The target is a helix-turn-helix transcriptional regulator from Lachnospiraceae, possibly a single domain of it.

Target sequence: RFIKKCLLKCLKLRYHYSKEDYEELLVNYLKHLLIMLHRLDSHKPKGKNRLLMEEMDSAVRYFHENYTKAISIEEYATEHHMSISWFIRNFKEYTEATPTQYIQSLRISNAQTLLETTNYNVSEIAQILGYDDPFYFSRVFKKQSGLSPSEFRKQLQQDT

Starting minibinder sequence: SSRELRRFARFLAGMREAVDGIKEYIRDNGISDREVLDAADRLELLVDSGEEAAAIEEQLLRELDEEERNS

Computed backbone of the complex, before any changes:
């Protein structure tokens, strides 16, 4: 019985935080998000190419909703009646990143969140974020963040 | 304890409902502000992770209770 309770305690270390601390984290994230939504001006930017801006905004929202799945830039552009080259050029002008670069940045940013808040291993994180190969994921992660996923997690624990 | 876990699970269910409502609001109002979209993604990811952790803990507590009954 004592050993079983000790084992359960060890398995609960799978959380980075106690339940109460995790609840506080989630509430703080929600409050911050609601404040940003409250401040948000839903008025569209004034200027030329309003329809162009709306098309690029739609692509940005689509990528945020679907970044963990395979996304074909070709299929997206075709379904929205845009040539692939036109879409890539205008998306890059609007966001300062190609569609592929934008999606990869979303995945890496969310990988950092998982590394900070969970005990998922690197392979599990890669799978969650839509990578088939954890070695490729680690390479991309290091290129964009400067540290491997393991080094990044270790740095966070030292900064506690 | 089972009581503490049930309370946490109810909290996460409330957060899930909030995340779902916010994502619907973002979609319905055509919001593309990158900070807002990033924050919504992070909150959803955190709720997903909490729900998985709670489910794992629930299963472990059931297995411990079964072992106590069988011993």

All structures and outcomes here come from computation, so "better" and "worse" describe predictions, not measured affinities.

## Candidate 1: Phe11Leu

Phe11Leu is predicted to weaken binding relative to the starting design. It trades an aromatic ring in the binder's first helix for a smaller aliphatic side chain. Neither sequence has a reliable placement on the target, so no contact explains the difference.

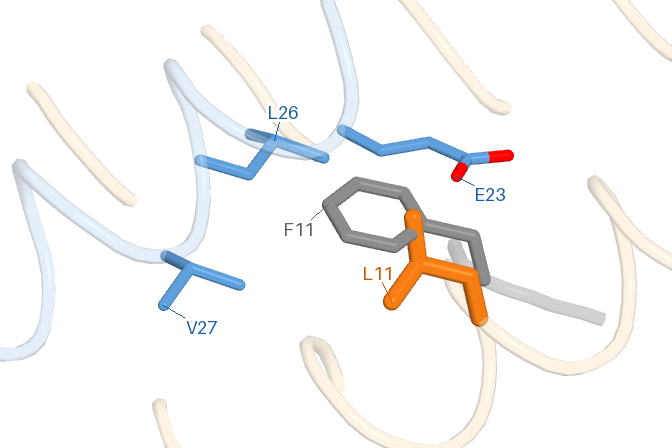
Phe11Leu with target Glu23, Leu26 and Val27, showing the old side chain in gray, the new one in orange and target residues in blue. Only one of the repeated predictions is pictured each time, with dashes for its possible hydrogen bonds; the discussion ignores those that don't recur across predictions.

## Candidate 2: Met15Ser

Met15Ser also comes out behind in the prediction. Serine is small, polar and less suited to a helix than methionine, but with the binding position unresolved, the cause is unknown.

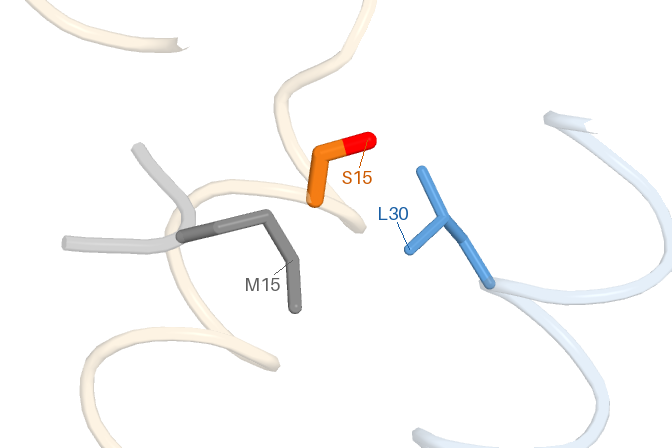
Met15Ser with target Leu30, the old binder overlaid on the new pose.

## Candidate 3: Phe8Leu/Ser32Pro/Glu35Phe

Phe8Leu/Ser32Pro/Glu35Phe ranks worse. The swaps remove a ring from the first helix, stiffen the connecting loop and replace a charge with a ring in the second helix. The model is too uncertain to assign contacts to any of them.

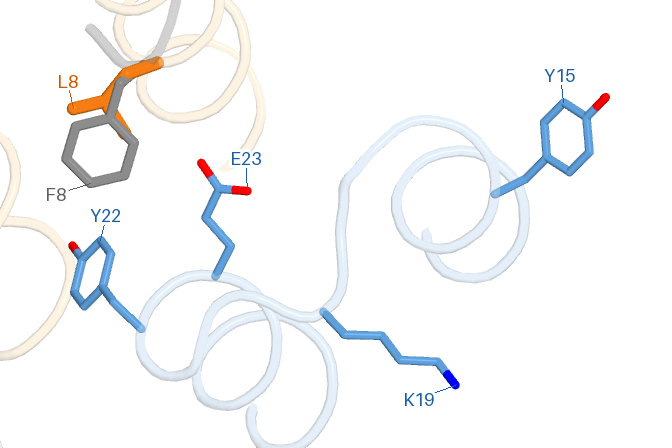
Phe8Leu with target Tyr15, Lys19, Tyr22 and Glu23.

## Candidate 4: Ser1Trp/Val36Glu/Leu43Ser

With Ser1Trp/Val36Glu/Leu43Ser, predicted affinity decreases. The binder gains a bulky N-terminal residue, while two hydrophobic side chains in its second helix become polar. Losing nonpolar surface could matter, though there is no trustworthy complex to check this against.

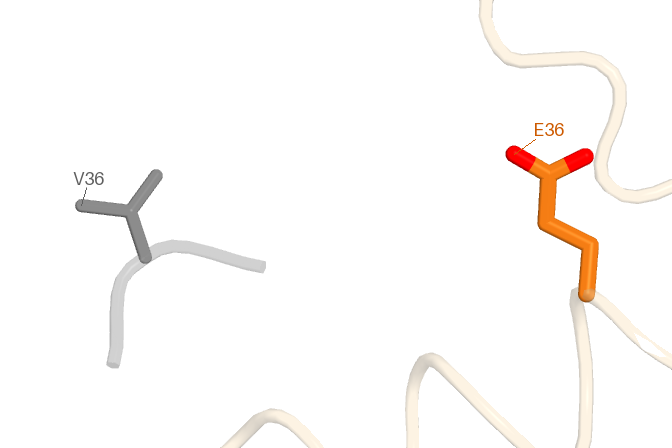
Val36Glu, with the old binder overlaid on the new pose and no target residue near enough to draw.

## Candidate 5: Leu37Phe/Leu43Lys

Leu37Phe/Leu43Lys is a poorer predicted binder. One second-helix leucine becomes aromatic and the other positively charged. The docking remains uncertain and offers no explanation.

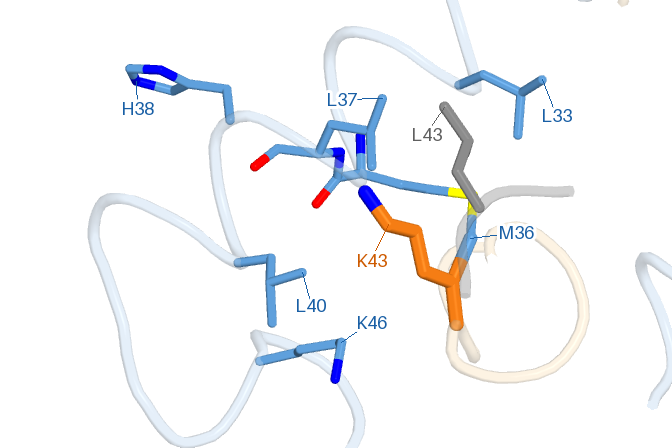
Leu43Lys with target Leu33, Met36, Leu37 and Leu40, the old binder overlaid on the new pose.

## Candidate 6: Asp33Tyr/Glu35Gln

Asp33Tyr/Glu35Gln is predicted to weaken binding. It removes two negative charges where the loop enters the second helix. Acidic residues often stabilize the start of a helix, but no dependable contacts connect that idea to this result.

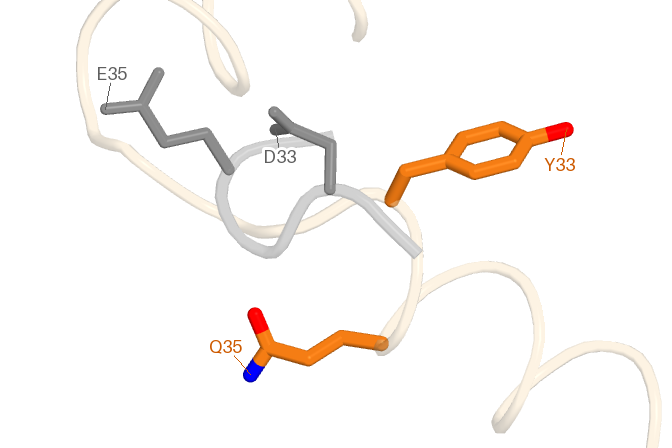
Asp33Tyr/Glu35Gln, with the old binder overlaid on the new pose and no target residue close enough to show.

## Candidate 7: Glu4Val/Met15Lys

Glu4Val/Met15Lys ranks worse than the start. The first helix loses a negative charge and gains a positive one in place of methionine. Again the binder finds no convincing position, and the two effects cannot be separated.

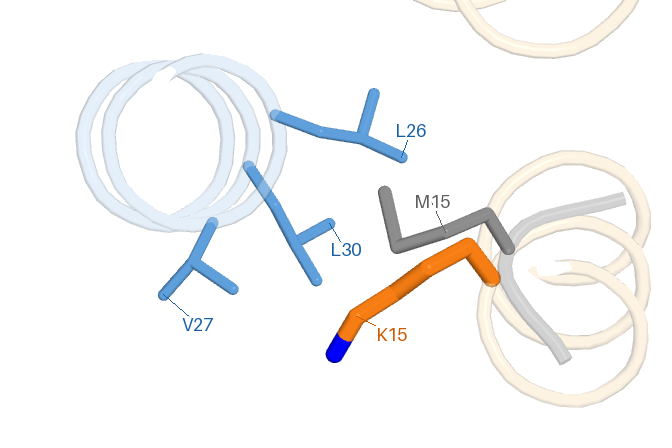
Met15Lys with target Leu26, Val27 and Leu30.

## Candidate 8: Glu57Tyr

Predicted affinity decreases with Glu57Tyr. An aromatic ring replaces a carboxylate in the second helix, and neither has an identifiable partner on the target.

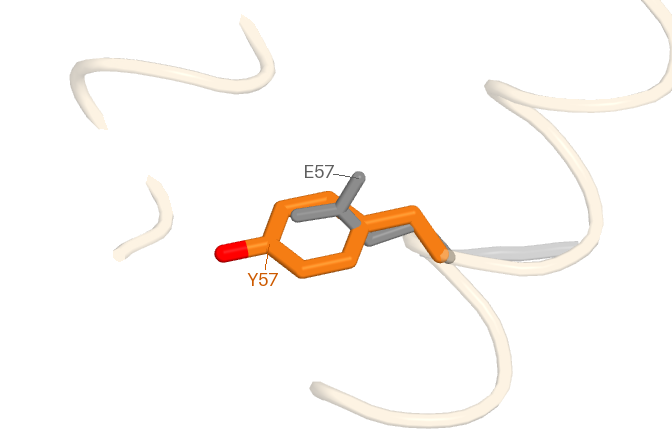
Glu57Tyr, with the old binder overlaid on the new pose and no target residue in drawing range.

## Candidate 9: Glu67Arg

Glu67Arg leaves predicted binding about the same. Reversing this charge near the end of the second helix does not resolve where the binder sits, and the swap is not kept.

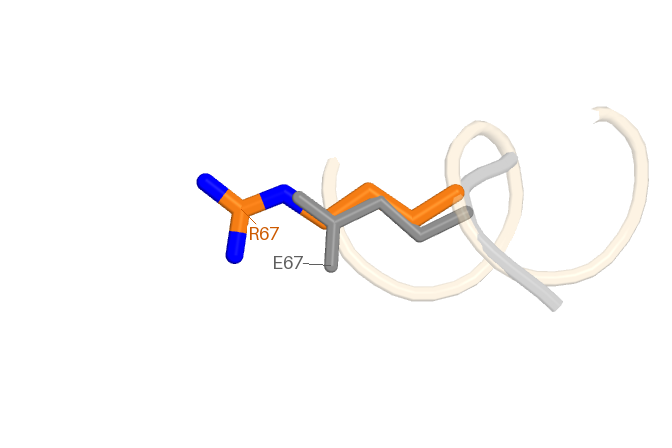
Glu67Arg, with the old binder overlaid on the new pose and no target residue nearby to draw.

## Candidate 10: Arg34Pro/Ala53Gln/Ala54Val

Arg34Pro/Ala53Gln/Ala54Val comes out roughly level in the prediction. Proline enters the beginning of the second helix, and two alanines farther along grow larger. No clear interface emerges, and the starting sequence is still the best design so far.

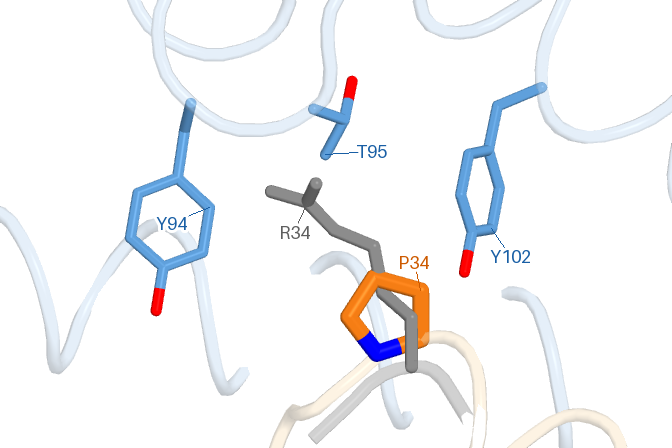
Arg34Pro with target Tyr94, Thr95 and Tyr102.

## Candidate 11: Asp38Gln/Ser49Phe/Gly50Ala

Asp38Gln/Ser49Phe/Gly50Ala is a far better predicted binder and becomes the best design so far. These second-helix positions had no assignable contacts, but the model now places the binder with confidence. Its Phe49 lies against target Tyr22, Thr118 and Tyr120, and its Ala50 also meets Tyr22. Binder Gln38 only grazes target His64 and Leu106.

Phenylalanine offers a broad nonpolar face that suits the tyrosine rings, while alanine supports a helix better than glycine does. Both plausibly help, but the three swaps arrive together and none can take the credit alone.

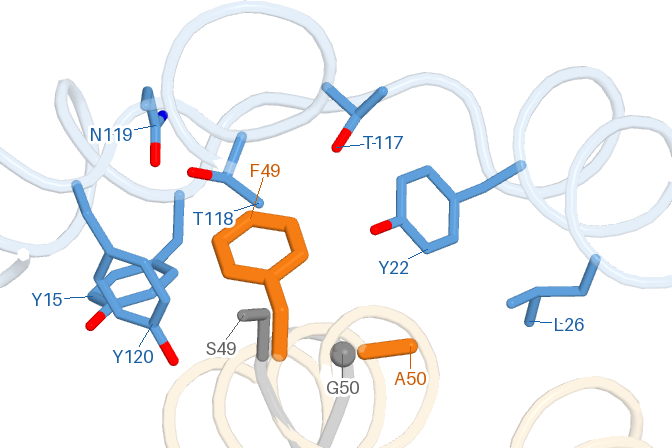
Ser49Phe/Gly50Ala with target Tyr22, Leu26, Thr118 and Tyr120.

## Candidate 12: Ile31Trp/Asp41Leu/Leu46Met

Ile31Trp/Asp41Leu/Leu46Met is predicted to weaken binding greatly. In the binder's loop, Ile31 rests on target Leu40, whereas tryptophan merely brushes Leu40 and Arg61. In the second helix, Asp41 touches and hydrogen-bonds to target His64. Leucine cannot make that side-chain bond and instead meets target Tyr67 and Asn110.

Binder Leu46 nestles among target Leu25, Leu26, Tyr29 and Thr117. Methionine keeps Leu26 but otherwise shifts to target Tyr22, making a hydrogen bond involving the backbone, while binder Phe49 loses its contact with that tyrosine. The lost His64 bond and the disturbed hydrophobic fit may both contribute. All three swaps are dropped.

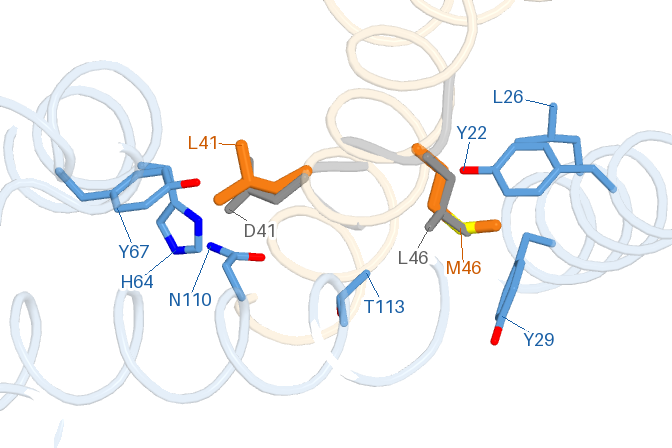
Leu46Met/Asp41Leu with target Tyr22, Leu26, Tyr29, His64, Tyr67 and Asn110.

## Candidate 13: Arg42Lys

Arg42Lys comes out ahead in the prediction and is carried forward. Both side chains reach from the second helix to lie along target Tyr29 and Thr113 and hydrogen-bond to Ser109, a site that suits a long stem with a polar tip. Lysine gives up arginine's hydrogen bond to Thr113. Elsewhere, binder Arg27 gains contact with target Glu65, and binder Ala39 loses target Met36. These changes do not clearly explain the gain.

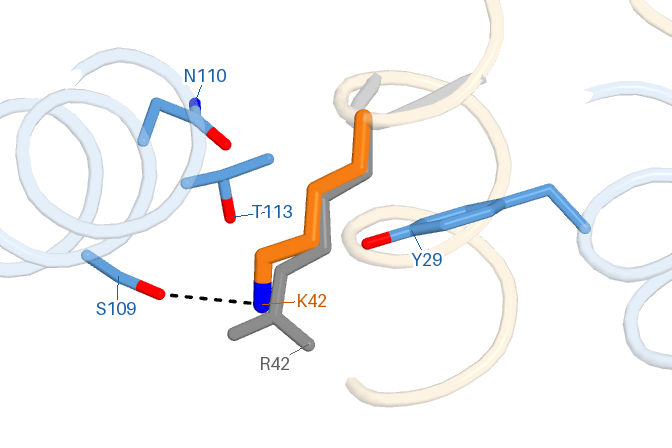
Arg42Lys with target Tyr29, Ser109, Asn110 and Thr113.

## Candidate 14: Ala40Lys/Glu52Pro/Leu64Val

Ala40Lys/Glu52Pro/Leu64Val ranks worse and is set aside. All three positions lie in the second helix. Lys40 keeps alanine's contact with target Leu33, but brings a charge near that nonpolar residue. Pro52 loses glutamate's hydrogen bond to target Tyr120, and the shorter Val64 loses leucine's contact with target Lys4.

Binder Arg27 also leaves target Glu65, although binder Asp41 and Leu46 gain packing against target His64 and Thr113, respectively. Proline in mid-helix is a reasonable suspect because it interrupts backbone hydrogen bonding, but it is not tested alone.

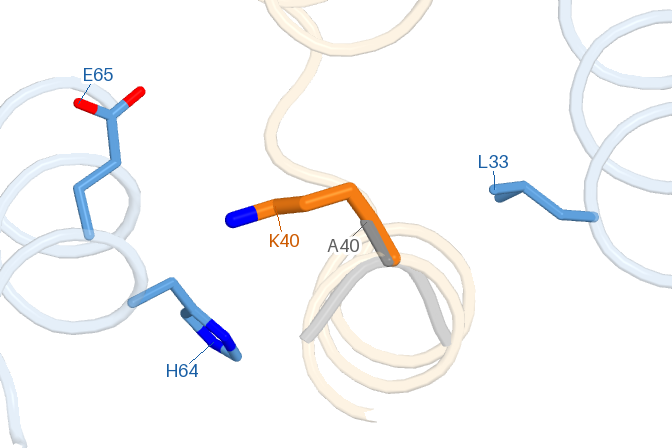
Ala40Lys with target Leu33, His64 and Glu65.

## Candidate 15: Ser32Ala/Ala50Leu

With Ser32Ala/Ala50Leu, predicted affinity increases, and both swaps join the best design so far. In the loop, Ala32 stays against target Asp57 but lacks serine's hydrogen bond to it. In the second helix, Ala50 only skims target Leu26 at this stage, whereas leucine reaches Tyr15, Tyr22 and Leu26.

Binder Met15, Asp41 and Phe49 also gain packing against target Val27, His64 and Arg14, respectively, while binder Arg27 loses Glu65. Fuller coverage of the nonpolar patch by Leu50 is a likely explanation, although Ala32 may contribute.

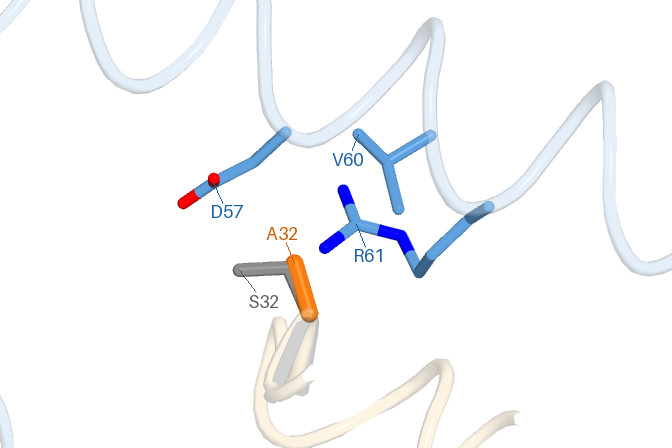
Ser32Ala with target Asp57, Val60 and Arg61.

## Candidate 16: Asp41His

Asp41His falls far behind in the prediction and is not kept. Aspartate presses against target His64 and hydrogen-bonds to it, while the larger histidine meets target Tyr67 instead. The binder also loses a salt bridge from its Arg27 to target Glu65, and the contact between its Leu45 and target Leu114.

New hydrogen bonds from binder Gln38 to target Ser109 and Asn110, and contact between binder Ala39 and target Met36, do not compensate. This swap isolates position 41. Like leucine in candidate 12, histidine gives up His64, which suggests that a compact hydrogen-bond acceptor fits best here.

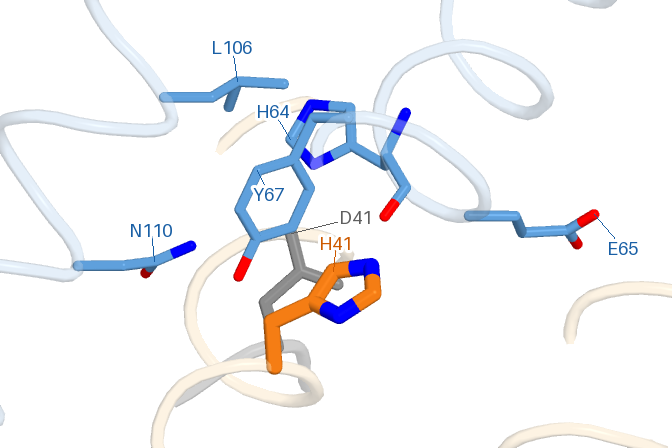
Asp41His with target His64, Glu65, Tyr67, Leu106 and Asn110.

## Candidate 17: Lys42Arg

Lys42Arg makes little difference to predicted affinity, so lysine stays. Both residues lie along target Tyr29 and Thr113. Binder Leu60 and Leu64 pick up target Leu11 and Lys4, but binder Phe49 loses target Arg14, and binder Glu4 approaches the like-charged target Glu20. Lysine's advantage in candidate 13 thus seems small or dependent on the surrounding sequence.

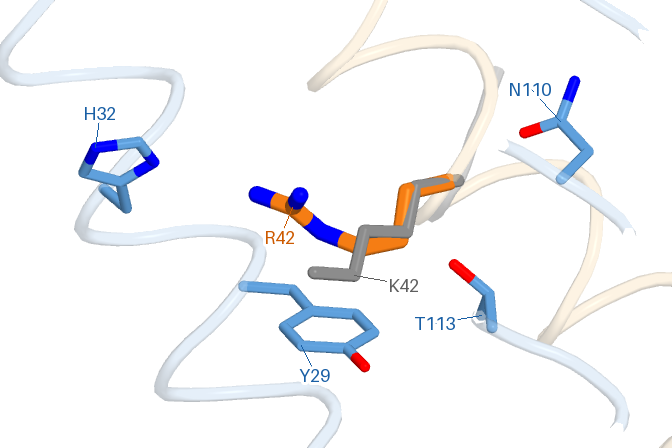
Lys42Arg with target Tyr29, His32, Asn110 and Thr113.

## Candidate 18: Phe11Ala

Phe11Ala ranks about the same and is not adopted. From the first helix, phenylalanine covers target Glu23, Leu26 and Val27, while alanine reaches only Glu23. Binder Phe49 loses target Arg14, but binder Leu60 gains target Leu11, and binder Leu64 gains target Lys4 and Leu8, perhaps offsetting the losses. The ring appears dispensable in this design, even though replacing it with leucine ranked worse in the poorly docked starting sequence.

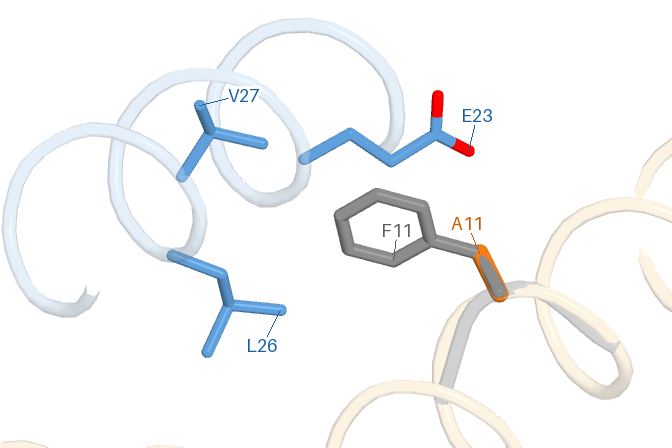
Phe11Ala with target Glu23, Leu26 and Val27.

## Candidate 19: Ile31Tyr/Leu43Thr/Leu50Gln

Ile31Tyr/Leu43Thr/Leu50Gln is a much poorer predicted binder and is discarded. Beforehand, the binder's loop residue Ile31 lightly touches target Leu37, Leu40 and Arg61. In its second helix, Leu43 sits against target Leu30, and Leu50 against target Tyr15, Tyr22 and Leu26. Afterward the binder can no longer be placed reliably. Putting polar side chains at two hydrophobic contacts probably undermines the interface, though the bulkier Tyr31 could share the blame.

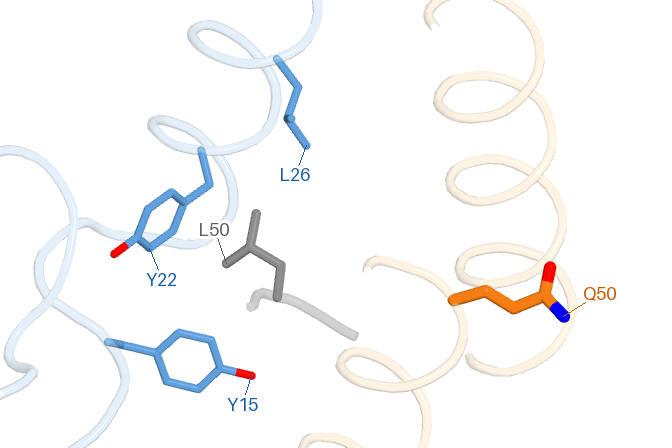
Leu50Gln with target Tyr15, Tyr22 and Leu26, the variant overlaid on the earlier design's pose.

## The resulting design

The best design overall is candidate 15, which differs from the start by Ser32Ala/Asp38Gln/Arg42Lys/Ser49Phe/Gly50Leu. It ranks far better than the start, and its interface is predicted with confidence.

Final sequence: SSRELRRFARFLAGMREAVDGIKEYIRDNGIADREVLQAADKLELLVDFLEEAAAIEEQLLRELDEEERNS

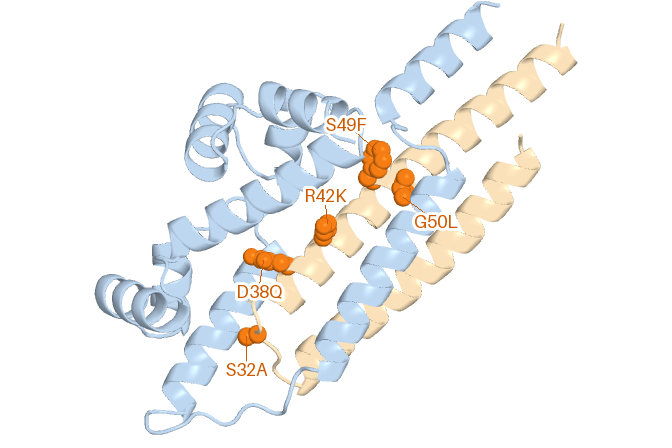
The whole final complex, with the target in pale blue, the binder in pale orange and side chains that differ from the start as orange spheres.

## What this target wants

The predictions favor nonpolar side chains along the target helix running from Tyr22 to Leu37. The binder's second helix supplies Leu43 against target Leu30, Leu46 against Tyr22, Leu25, Leu26 and Tyr29, and Val36 against Met36, Leu37 and Leu40. They also favor an aromatic residue at binder position 49, by target Tyr22 and Tyr120, beside a leucine at 50, by target Tyr15, Tyr22 and Leu26. Support for these choices comes from combined swaps and modelled contacts. The first helix extends the coverage through binder Phe8, Met15 and Ile22, while its Phe11 can shrink to alanine at little predicted cost.

Among polar contacts, the clearest preference is for binder Asp41 facing target His64. Position 42 accepts lysine or arginine along target Tyr29. The model also pairs binder Glu52 with target Tyr120, and forms salt bridges from binder Arg7, Arg27 and Glu57 to target Glu23, Glu65 and Lys19, respectively.

The predictions argue most directly against replacing binder Asp41 with a bulkier residue that loses His64. With less certainty, they disfavor polar side chains at binder positions 43 and 50, methionine at 46, large aromatics at 31 and proline in the middle of the second helix.